Side-chain replacements in a nanobody against Schistosoma LAMTOR5

The target was late endosomal/lysosomal adaptor and MAPK and MTOR activator 5 from Schistosoma, or possibly one domain of it.

Target sequence: MFPHRSSNPKVTAVQCIDSDGLCIASHGTVNDQTTGVLSSIYKHAAGIEESSESPVLVIEFESKSSILCEAYGILTVVHKNQ

Starting nanobody, numbered sequentially along the chain: QVQLVESGGGLVQAGDSLRVSCAGSGFTFSRYPLGWFRQAPGKEREFVASIRSSGSTRYADSVRGRFTISRDNAESMMYLQMNSLKPEDTAVYYCAAYLLVRYGGRPYPYYLYWGQGTQVTVSS

Predicted structure:
Amino acid sequence: MFPHRSSNPKVTAVQCIDSDGLCIASHGTVNDQTTGVLSSIYKHAAGIEESSESPVLVIEFESKSSILCEAYGILTVVHKNQ
Amino acid sequence: QVQLVESGGGLVQAGDSLRVSCAGSGFTFSRYPLGWFRQAPGKEREFVASIRSSGSTRYADSVRGRFTISRDNAESMMYLQMNSLKPEDTAVYYCAAYLLVRYGGRPYPYYLYWGQGTQVTVSS
Repeated sequence: MFPHRSSNPKVTAVQCIDSDGLCIASHGTVNDQTTGVLSSIYKHAAGIEESSESPVLVIEFESKSSILCEAYGILTVVHKNQ
Repeated sequence: QVQLVESGGGLVQAGDSLRVSCAGSGFTFSRYPLGWFRQAPGKEREFVASIRSSGSTRYADSVRGRFTISRDNAESMMYLQMNSLKPEDTAVYYCAAYLLVRYGGRPYPYYLYWGQGTQVTVSS
């Protein structure tokens, strides 16, 4: 479920990325060139922690952040402004 | 395709100055924090300097006061001005672009893109 703009006005985009690194759903403007990079970062970070739980990862970039969490083979990415 | 290409390395004498450059392409250069690293033979790659998109800078203790990092976002270039060079500065110099990543705790740099390096040799 994509966040509603009125509930979090800083959210600029949401995207779902499959296990092959392809964006399969999105809302808002997303950069297709970075979709595979996001998937790769998540996989590497999840591999550092040896827990079976799917971690929540925050990528901080300029005055923006991206929140990443994986469930059922689908990586959900919420992009937000500061 | 993302590329970072270093240039401007060479052979200089101790006390000389040298400027190395890094050209970026294939990504939105102005949005990325950037850094310089160096690796001497037989040693691990070490941090030299970084510059955020805001322009704020950070330096390793061994180079503070002698080296100056800068960026020109309009030209997609980053520079490292190296003054008062010492033989200990001899290394391959690499530029890199990174993101800050937080995994439950404190943020750390995750280096996405690296250049192939430029050799700087400082003779006594």

All structures and effects on binding described here came from computation, and none was measured in an experiment.

The first trial put valine in place of Leu99 in the nanobody's CDR3, and the modelled interaction got weaker. Leu99 had rested against the target's Ile59 and Phe61. The shorter valine may have reached this hydrophobic patch less well, but the variant could not be placed reliably on the target, so that remained a guess.

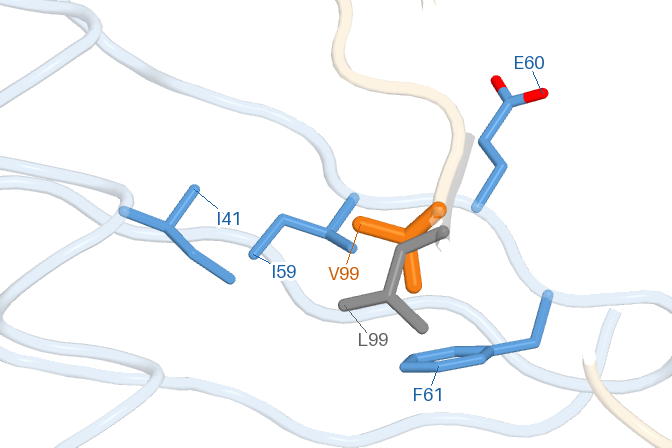
Valine in place of Leu99 near target Ile59 and Phe61, with the old side chain gray, the new one orange and target residues blue. Only one of the repeated predictions is pictured each time, with dashes for its possible hydrogen bonds; the description keeps to bonds found in a majority of the models.

The second trial combined phenylalanine in place of Tyr32, phenylalanine in place of Leu99 and glycine in place of Leu112. Predicted binding was reduced. Tyr32, in CDR1, had shared the target's Phe61 with Leu99, while Leu112 had only grazed target Val37 and Ile41. No dependable complex emerged, and the loss could not be assigned to any one replacement.

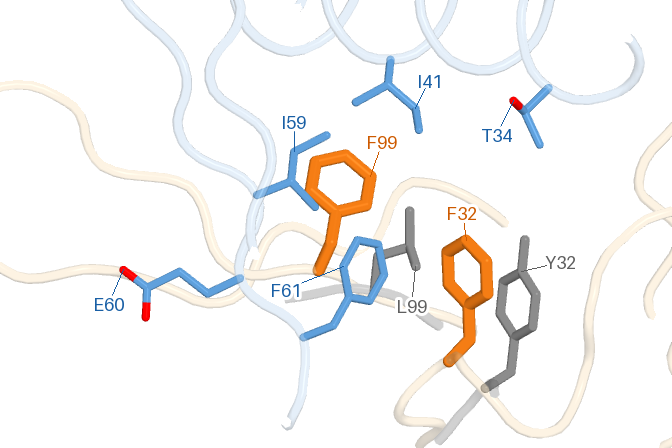
Phenylalanine in place of Leu99 and Tyr32, with target Thr34, Ile59 and Phe61.

Isoleucine in place of Leu100, again in CDR3, gave a predicted gain and was carried forward. The backbone here still hydrogen-bonded to the backbone of target Glu60, but Ile100 now also packed against that glutamate, as did the binder's Arg102. Beta-branched residues favor an extended backbone, which may have suited a segment running alongside a target strand.

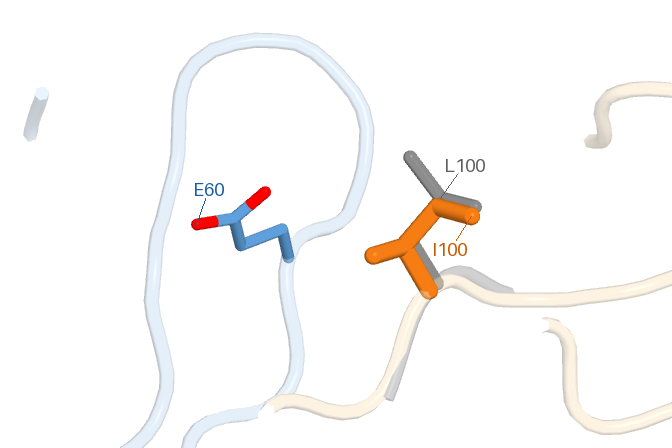
Isoleucine in place of Leu100, beside target Glu60.

With phenylalanine in place of Arg102, the modelled interaction got much weaker. The arginine had formed a salt bridge with target Glu60, and its backbone had paired with that of target Val58. A neutral ring cannot supply that charge pairing, which probably mattered, although the variant's position was too uncertain to inspect.

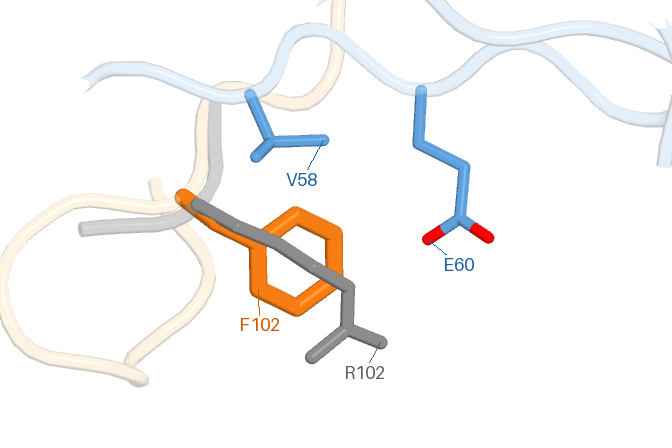
Phenylalanine in place of Arg102, with target Val58 and Glu60.

Arginine in place of Tyr103 proved superior by the score and was kept. The tyrosine had lain against the target's Glu49, Pro55 and Leu57, and the arginine retained the contacts with Pro55 and Leu57. Its long aliphatic stem could apparently stand in for the ring while bringing positive charge near an acidic loop, though a salt bridge to Glu49 showed up only in later models.

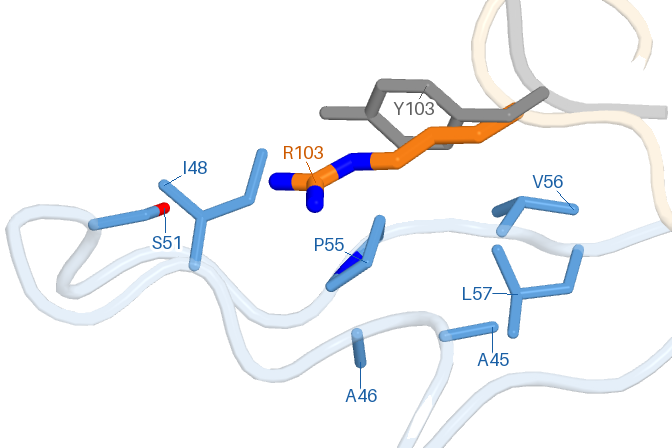
Arginine in place of Tyr103, with target Ala46, Pro55 and Leu57.

Serine in place of the new Arg103 brought a predicted loss. It made a hydrogen bond to target Glu49 but no longer reached Pro55 or Leu57. Since both tyrosine and arginine had covered those residues, a small polar contact seemed a poor exchange for the packing of a long side chain.

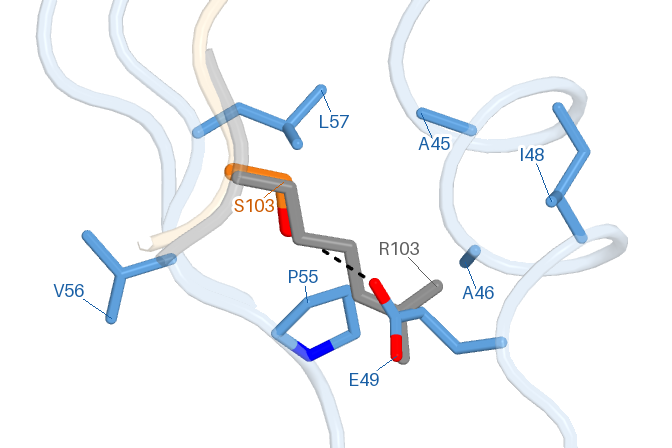
Serine in place of Arg103, with target Glu49, Pro55 and Leu57.

Lysine in place of Gly104 left predicted binding essentially unchanged and was not adopted. Like the glycine, it merely brushed target Val56, so this CDR3 position seemed peripheral. The binder's Tyr108 picked up a hydrogen bond to target Glu49, without evident benefit.

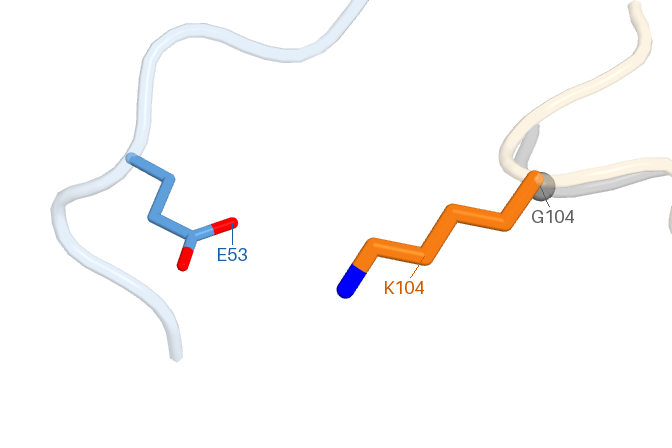
Lysine in place of Gly104, with target Glu53.

Next came lysine in place of Phe27 in CDR1, which improved predicted binding and joined the best design so far. Neither residue held a steady contact with the target. The hydrogen bond from binder Tyr108 to target Glu49 appeared again, but it had not helped in the previous trial, so the contacts left this gain unexplained.

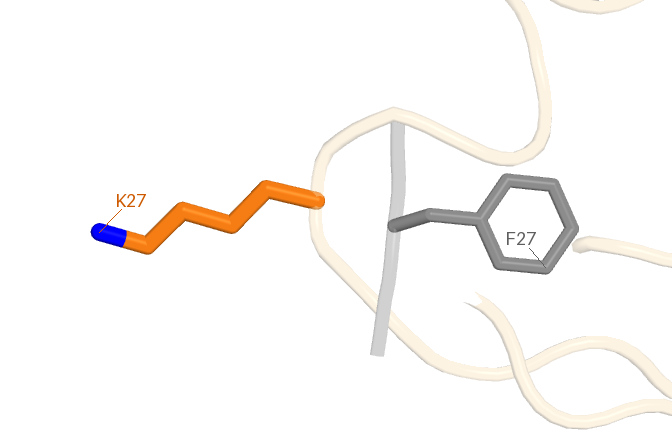
Lysine in place of Phe27, with the old binder laid onto the new pose and no target residue close enough to draw.

Proline in place of Tyr108 caused a large predicted loss. This CDR3 tyrosine had packed against target Ile48 besides bonding to Glu49. Proline lacks both the aromatic ring and the hydroxyl, and it restricts the backbone, so it may also have distorted the loop. The modelling found no trustworthy arrangement to distinguish these explanations.

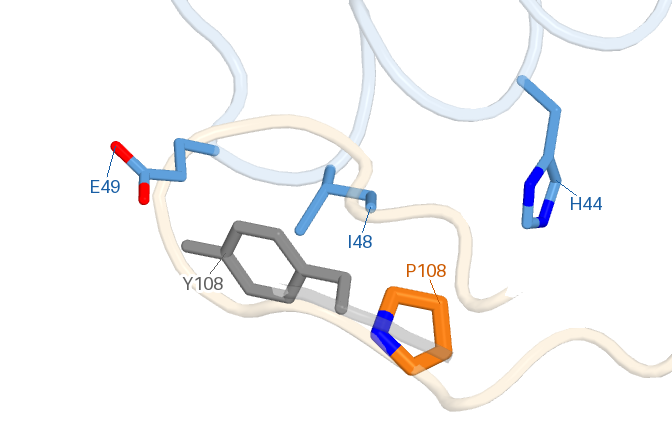
Proline in place of Tyr108, laid onto the earlier design's pose, with target His44, Ile48 and Glu49.

A triple trial put asparagine in place of Val101, glycine in place of Arg102 and valine in place of Arg106, and was far inferior by the score. Val101 had touched target Leu57, Arg102 had held Val58 and Glu60, and Arg106 had scarcely met Glu49. The variant had no reliable placement. Losing Arg102 was a plausible cause, given the earlier phenylalanine result, but was not isolated here.

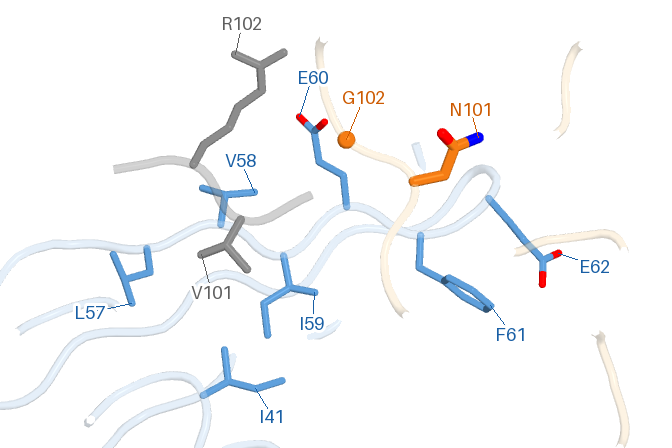
Glycine in place of Arg102 and asparagine in place of Val101, laid onto the earlier design's pose, with target Leu57, Val58 and Glu60.

Alanine in place of Val101, serine in place of Arg103 and valine in place of Arg106 together reduced predicted binding sharply. Both Val101 and Arg103 had packed against target Leu57, and Arg103 had also hydrogen-bonded to the backbone of target Ala46. Shortening both probably stripped cover from the same patch, though again the complex was too uncertain to apportion the loss.

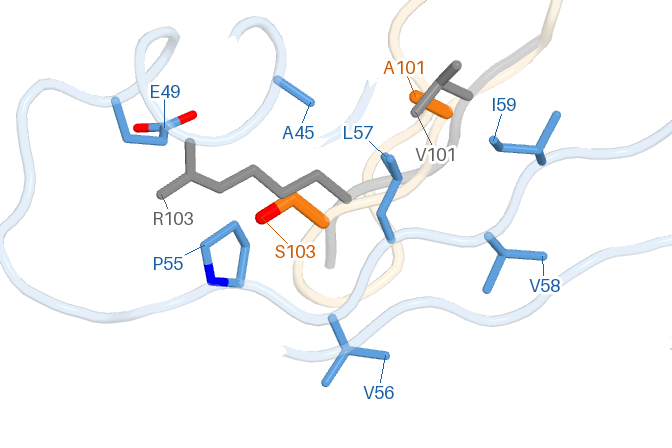
Serine in place of Arg103 and alanine in place of Val101, with target Glu49, Pro55 and Leu57.

The modelled interaction got weaker with alanine in place of Pro33. Neither residue steadily touched the target, yet the binder's Arg31 lost its packing and salt bridge with target Glu62, and Tyr32 came away from target Phe61. New contact between binder Leu112 and target Ile41 did not compensate. In this setting the proline may have held its CDR1 neighbors in position.

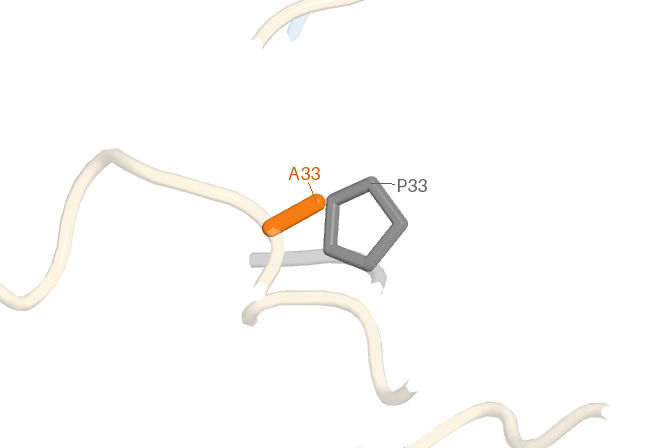
Alanine in place of Pro33, with no target residue close enough to draw.

Alanine in place of Val101, now tried alone, was inferior by the score. Its contact shifted from target Leu57 to Ile59, while binder Ile100 lost its backbone hydrogen bond to target Glu60 and Arg102 lost its salt bridge there. The valine therefore seemed to help seat the surrounding stretch of CDR3 against the strand.

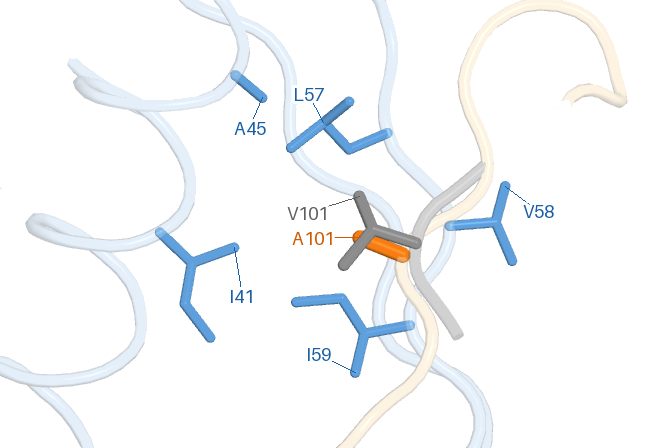
Alanine in place of Val101, with target Leu57, Val58 and Ile59.

The following trial combined alanine in place of Pro33, valine in place of Leu99 and tyrosine in place of Leu112. Predicted binding improved, and all three were carried forward. Val99 kept the contacts with target Ile59 and Phe61, while Tyr112 spread across Val37, Ser40 and Ile41 of the target helix, which the leucine had hardly reached.

Around target Glu62, Ala33 came just within reach, binder Arg52 gained packing, and Arg31 exchanged its salt bridge for a backbone hydrogen bond. Arg31 also met target Asn31, while binder Tyr108 let go of target Glu49. Ala33 and Val99 had each been unfavorable alone in earlier designs, so their effects may have depended on context, and no single replacement could take the credit.

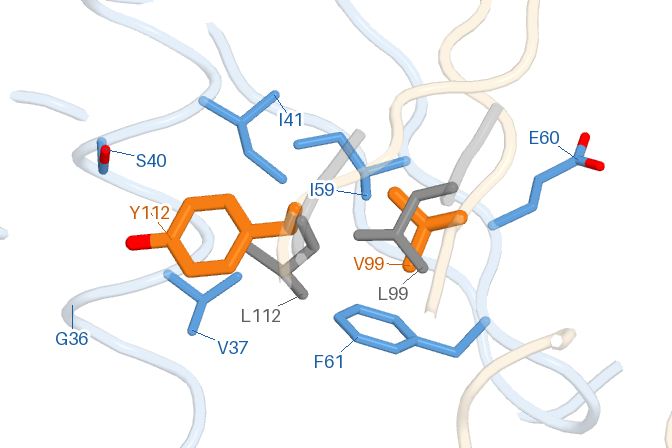
Valine in place of Leu99 and tyrosine in place of Leu112, with target Val37, Ser40, Ile41, Ile59 and Phe61.

Tyrosine in place of Lys27 produced a predicted loss. By now the lysine lay against target Gln33, whereas the tyrosine made no lasting contact, and binder Arg31 also parted from target Asn31. As with the original phenylalanine, an aromatic ring appeared less suited to this polar edge than a flexible, charged chain.

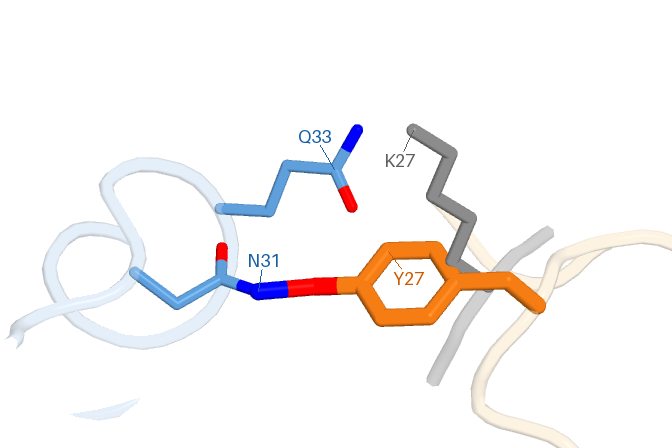
Tyrosine in place of Lys27, with target Asn31 and Gln33.

Valine in place of Tyr112 made no appreciable difference to the score, and the tyrosine stayed. Valine kept the contact with target Val37 but gave up Ser40 and Ile41, and binder Arg31 again left target Asn31. The ring's broader coverage of the helix thus seemed dispensable, a caution against attributing the earlier triple gain to it.

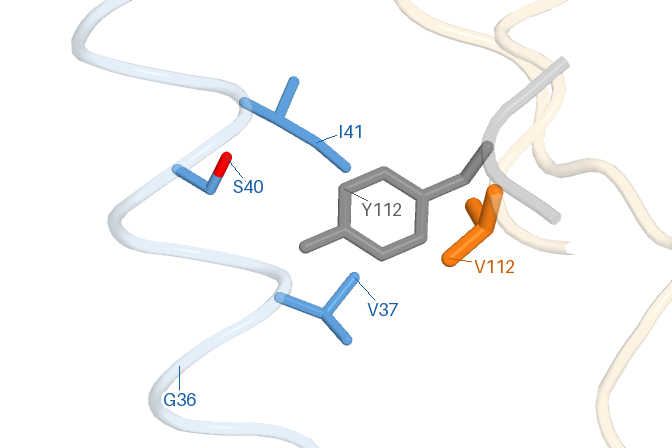
Valine in place of Tyr112, with target Val37, Ser40 and Ile41.

With aspartate in place of Arg31, the modelled interaction got stronger, and the replacement was kept. The arginine had sat close to the like-charged target Lys64. Aspartate packed against that lysine and formed a salt bridge with it, while preserving the contact with target Phe61 and the backbone bond to Glu62. Turning repulsion into attraction probably outweighed the loss of a hydrogen bond between binder Tyr110 and target His44.

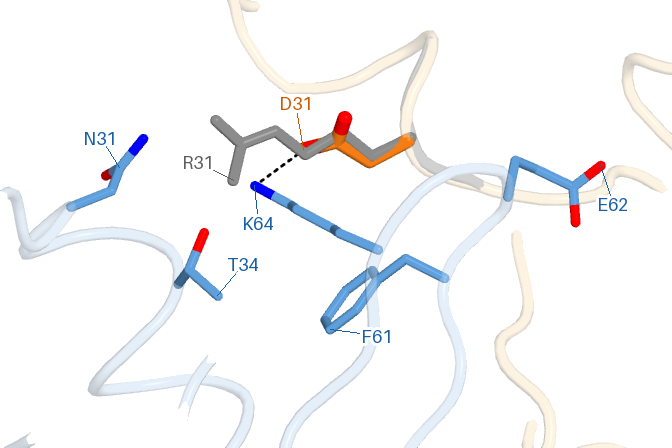
Aspartate in place of Arg31, with target Phe61, Glu62 and Lys64.

Threonine in place of Ser53, leucine in place of Val99 and leucine in place of Val101 were together far inferior by the score. Ser53, in CDR2, had hydrogen-bonded to target Glu62, which threonine only skimmed. Leu99 kept the same partners as valine, but Leu101 moved from target Leu57 to Ile41 and Ile59. Binder Asp31 lost its backbone bond to Glu62 and its packing on Lys64, and Tyr32 left Phe61. The added bulk may have displaced the binder, despite new contacts from Lys27 to target Gln33 and Tyr112 to target Ser40.

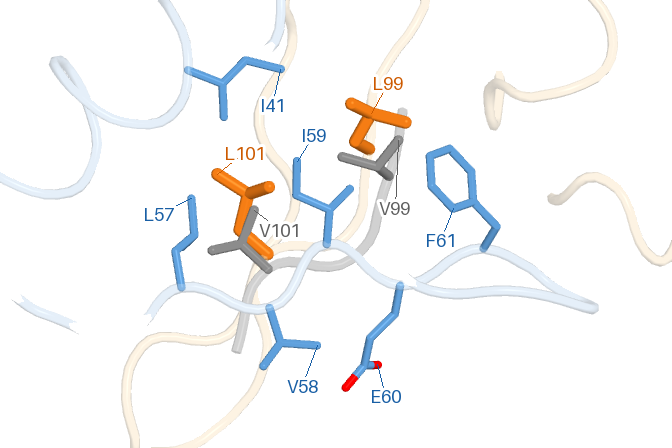
Leucine in place of Val101 and Val99, with target Ile41, Leu57, Ile59 and Phe61.

Isoleucine in place of Val99, asparagine in place of Arg103 and serine in place of Tyr110 gave a large predicted loss. Ile99 still met target Ile59 and Phe61. Asn103 touched target Leu57 and hydrogen-bonded to Glu49, but lacked the arginine's salt bridge there, its packing on Pro55 and its bond to the Ala45 backbone. Ser110 abandoned the tyrosine's contacts with target Ile41 and His44. Binder Ser53, Ile100 and Tyr112 also lost contacts, while Tyr108 and Tyr111 gained some. The two shortened side chains were the likelier causes, though neither was tested alone.

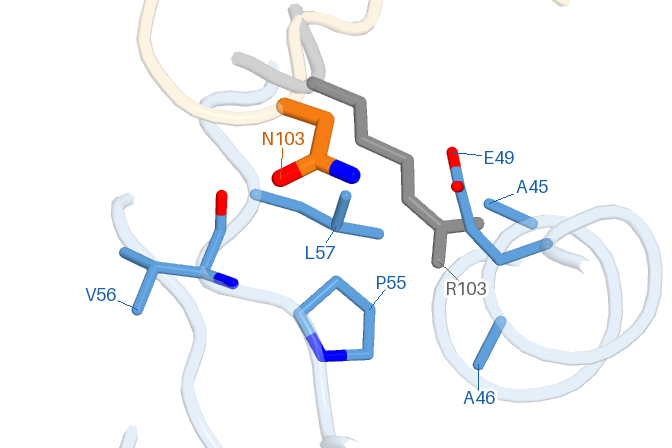
Asparagine in place of Arg103, with target Ala45, Glu49, Pro55 and Leu57.

The best design overall was the one reached with aspartate in place of Arg31. It carried Lys27, Asp31, Ala33, Val99, Ile100, Arg103 and Tyr112, and was far superior to the start by the score, with a confidently modelled interface.

Final sequence: QVQLVESGGGLVQAGDSLRVSCAGSGKTFSDYALGWFRQAPGKEREFVASIRSSGSTRYADSVRGRFTISRDNAESMMYLQMNSLKPEDTAVYYCAAYVIVRRGGRPYPYYYYWGQGTQVTVSS

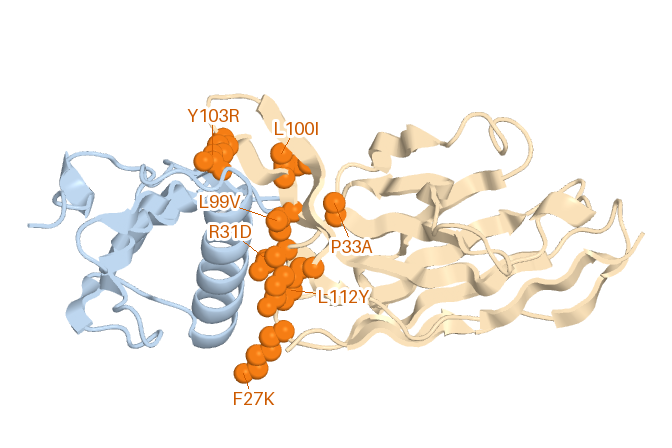
The whole final complex, with the target pale blue, the binder pale orange and side chains that differ from the start as orange spheres.

The predictions favored a CDR3 that paired its backbone with the target strand at Val58 and Glu60. Along it they favored a compact hydrophobic residue at binder position 99 against Ile59 and Phe61, isoleucine at 100, valine at 101 against Leu57, and arginine at 102 for Glu60. Position 103 did best with a long, positive side chain spanning target Glu49, Pro55 and Leu57. Binder Tyr110 and Tyr112 covered the helix, although valine served about as well at 112.

In the other loops, the predictions favored an acidic residue at binder position 31 facing target Lys64, and lysine over an aromatic ring at 27. The preferred design also kept binder Tyr32 against target Phe61, and Arg52 and Ser53 around target Glu62. The models argued against positive charge beside Lys64, removing Arg102, shrinking residues 101 or 103, and proline at 108. Alanine at 33 and valine at 99 were favored only in a combination that included Tyr112.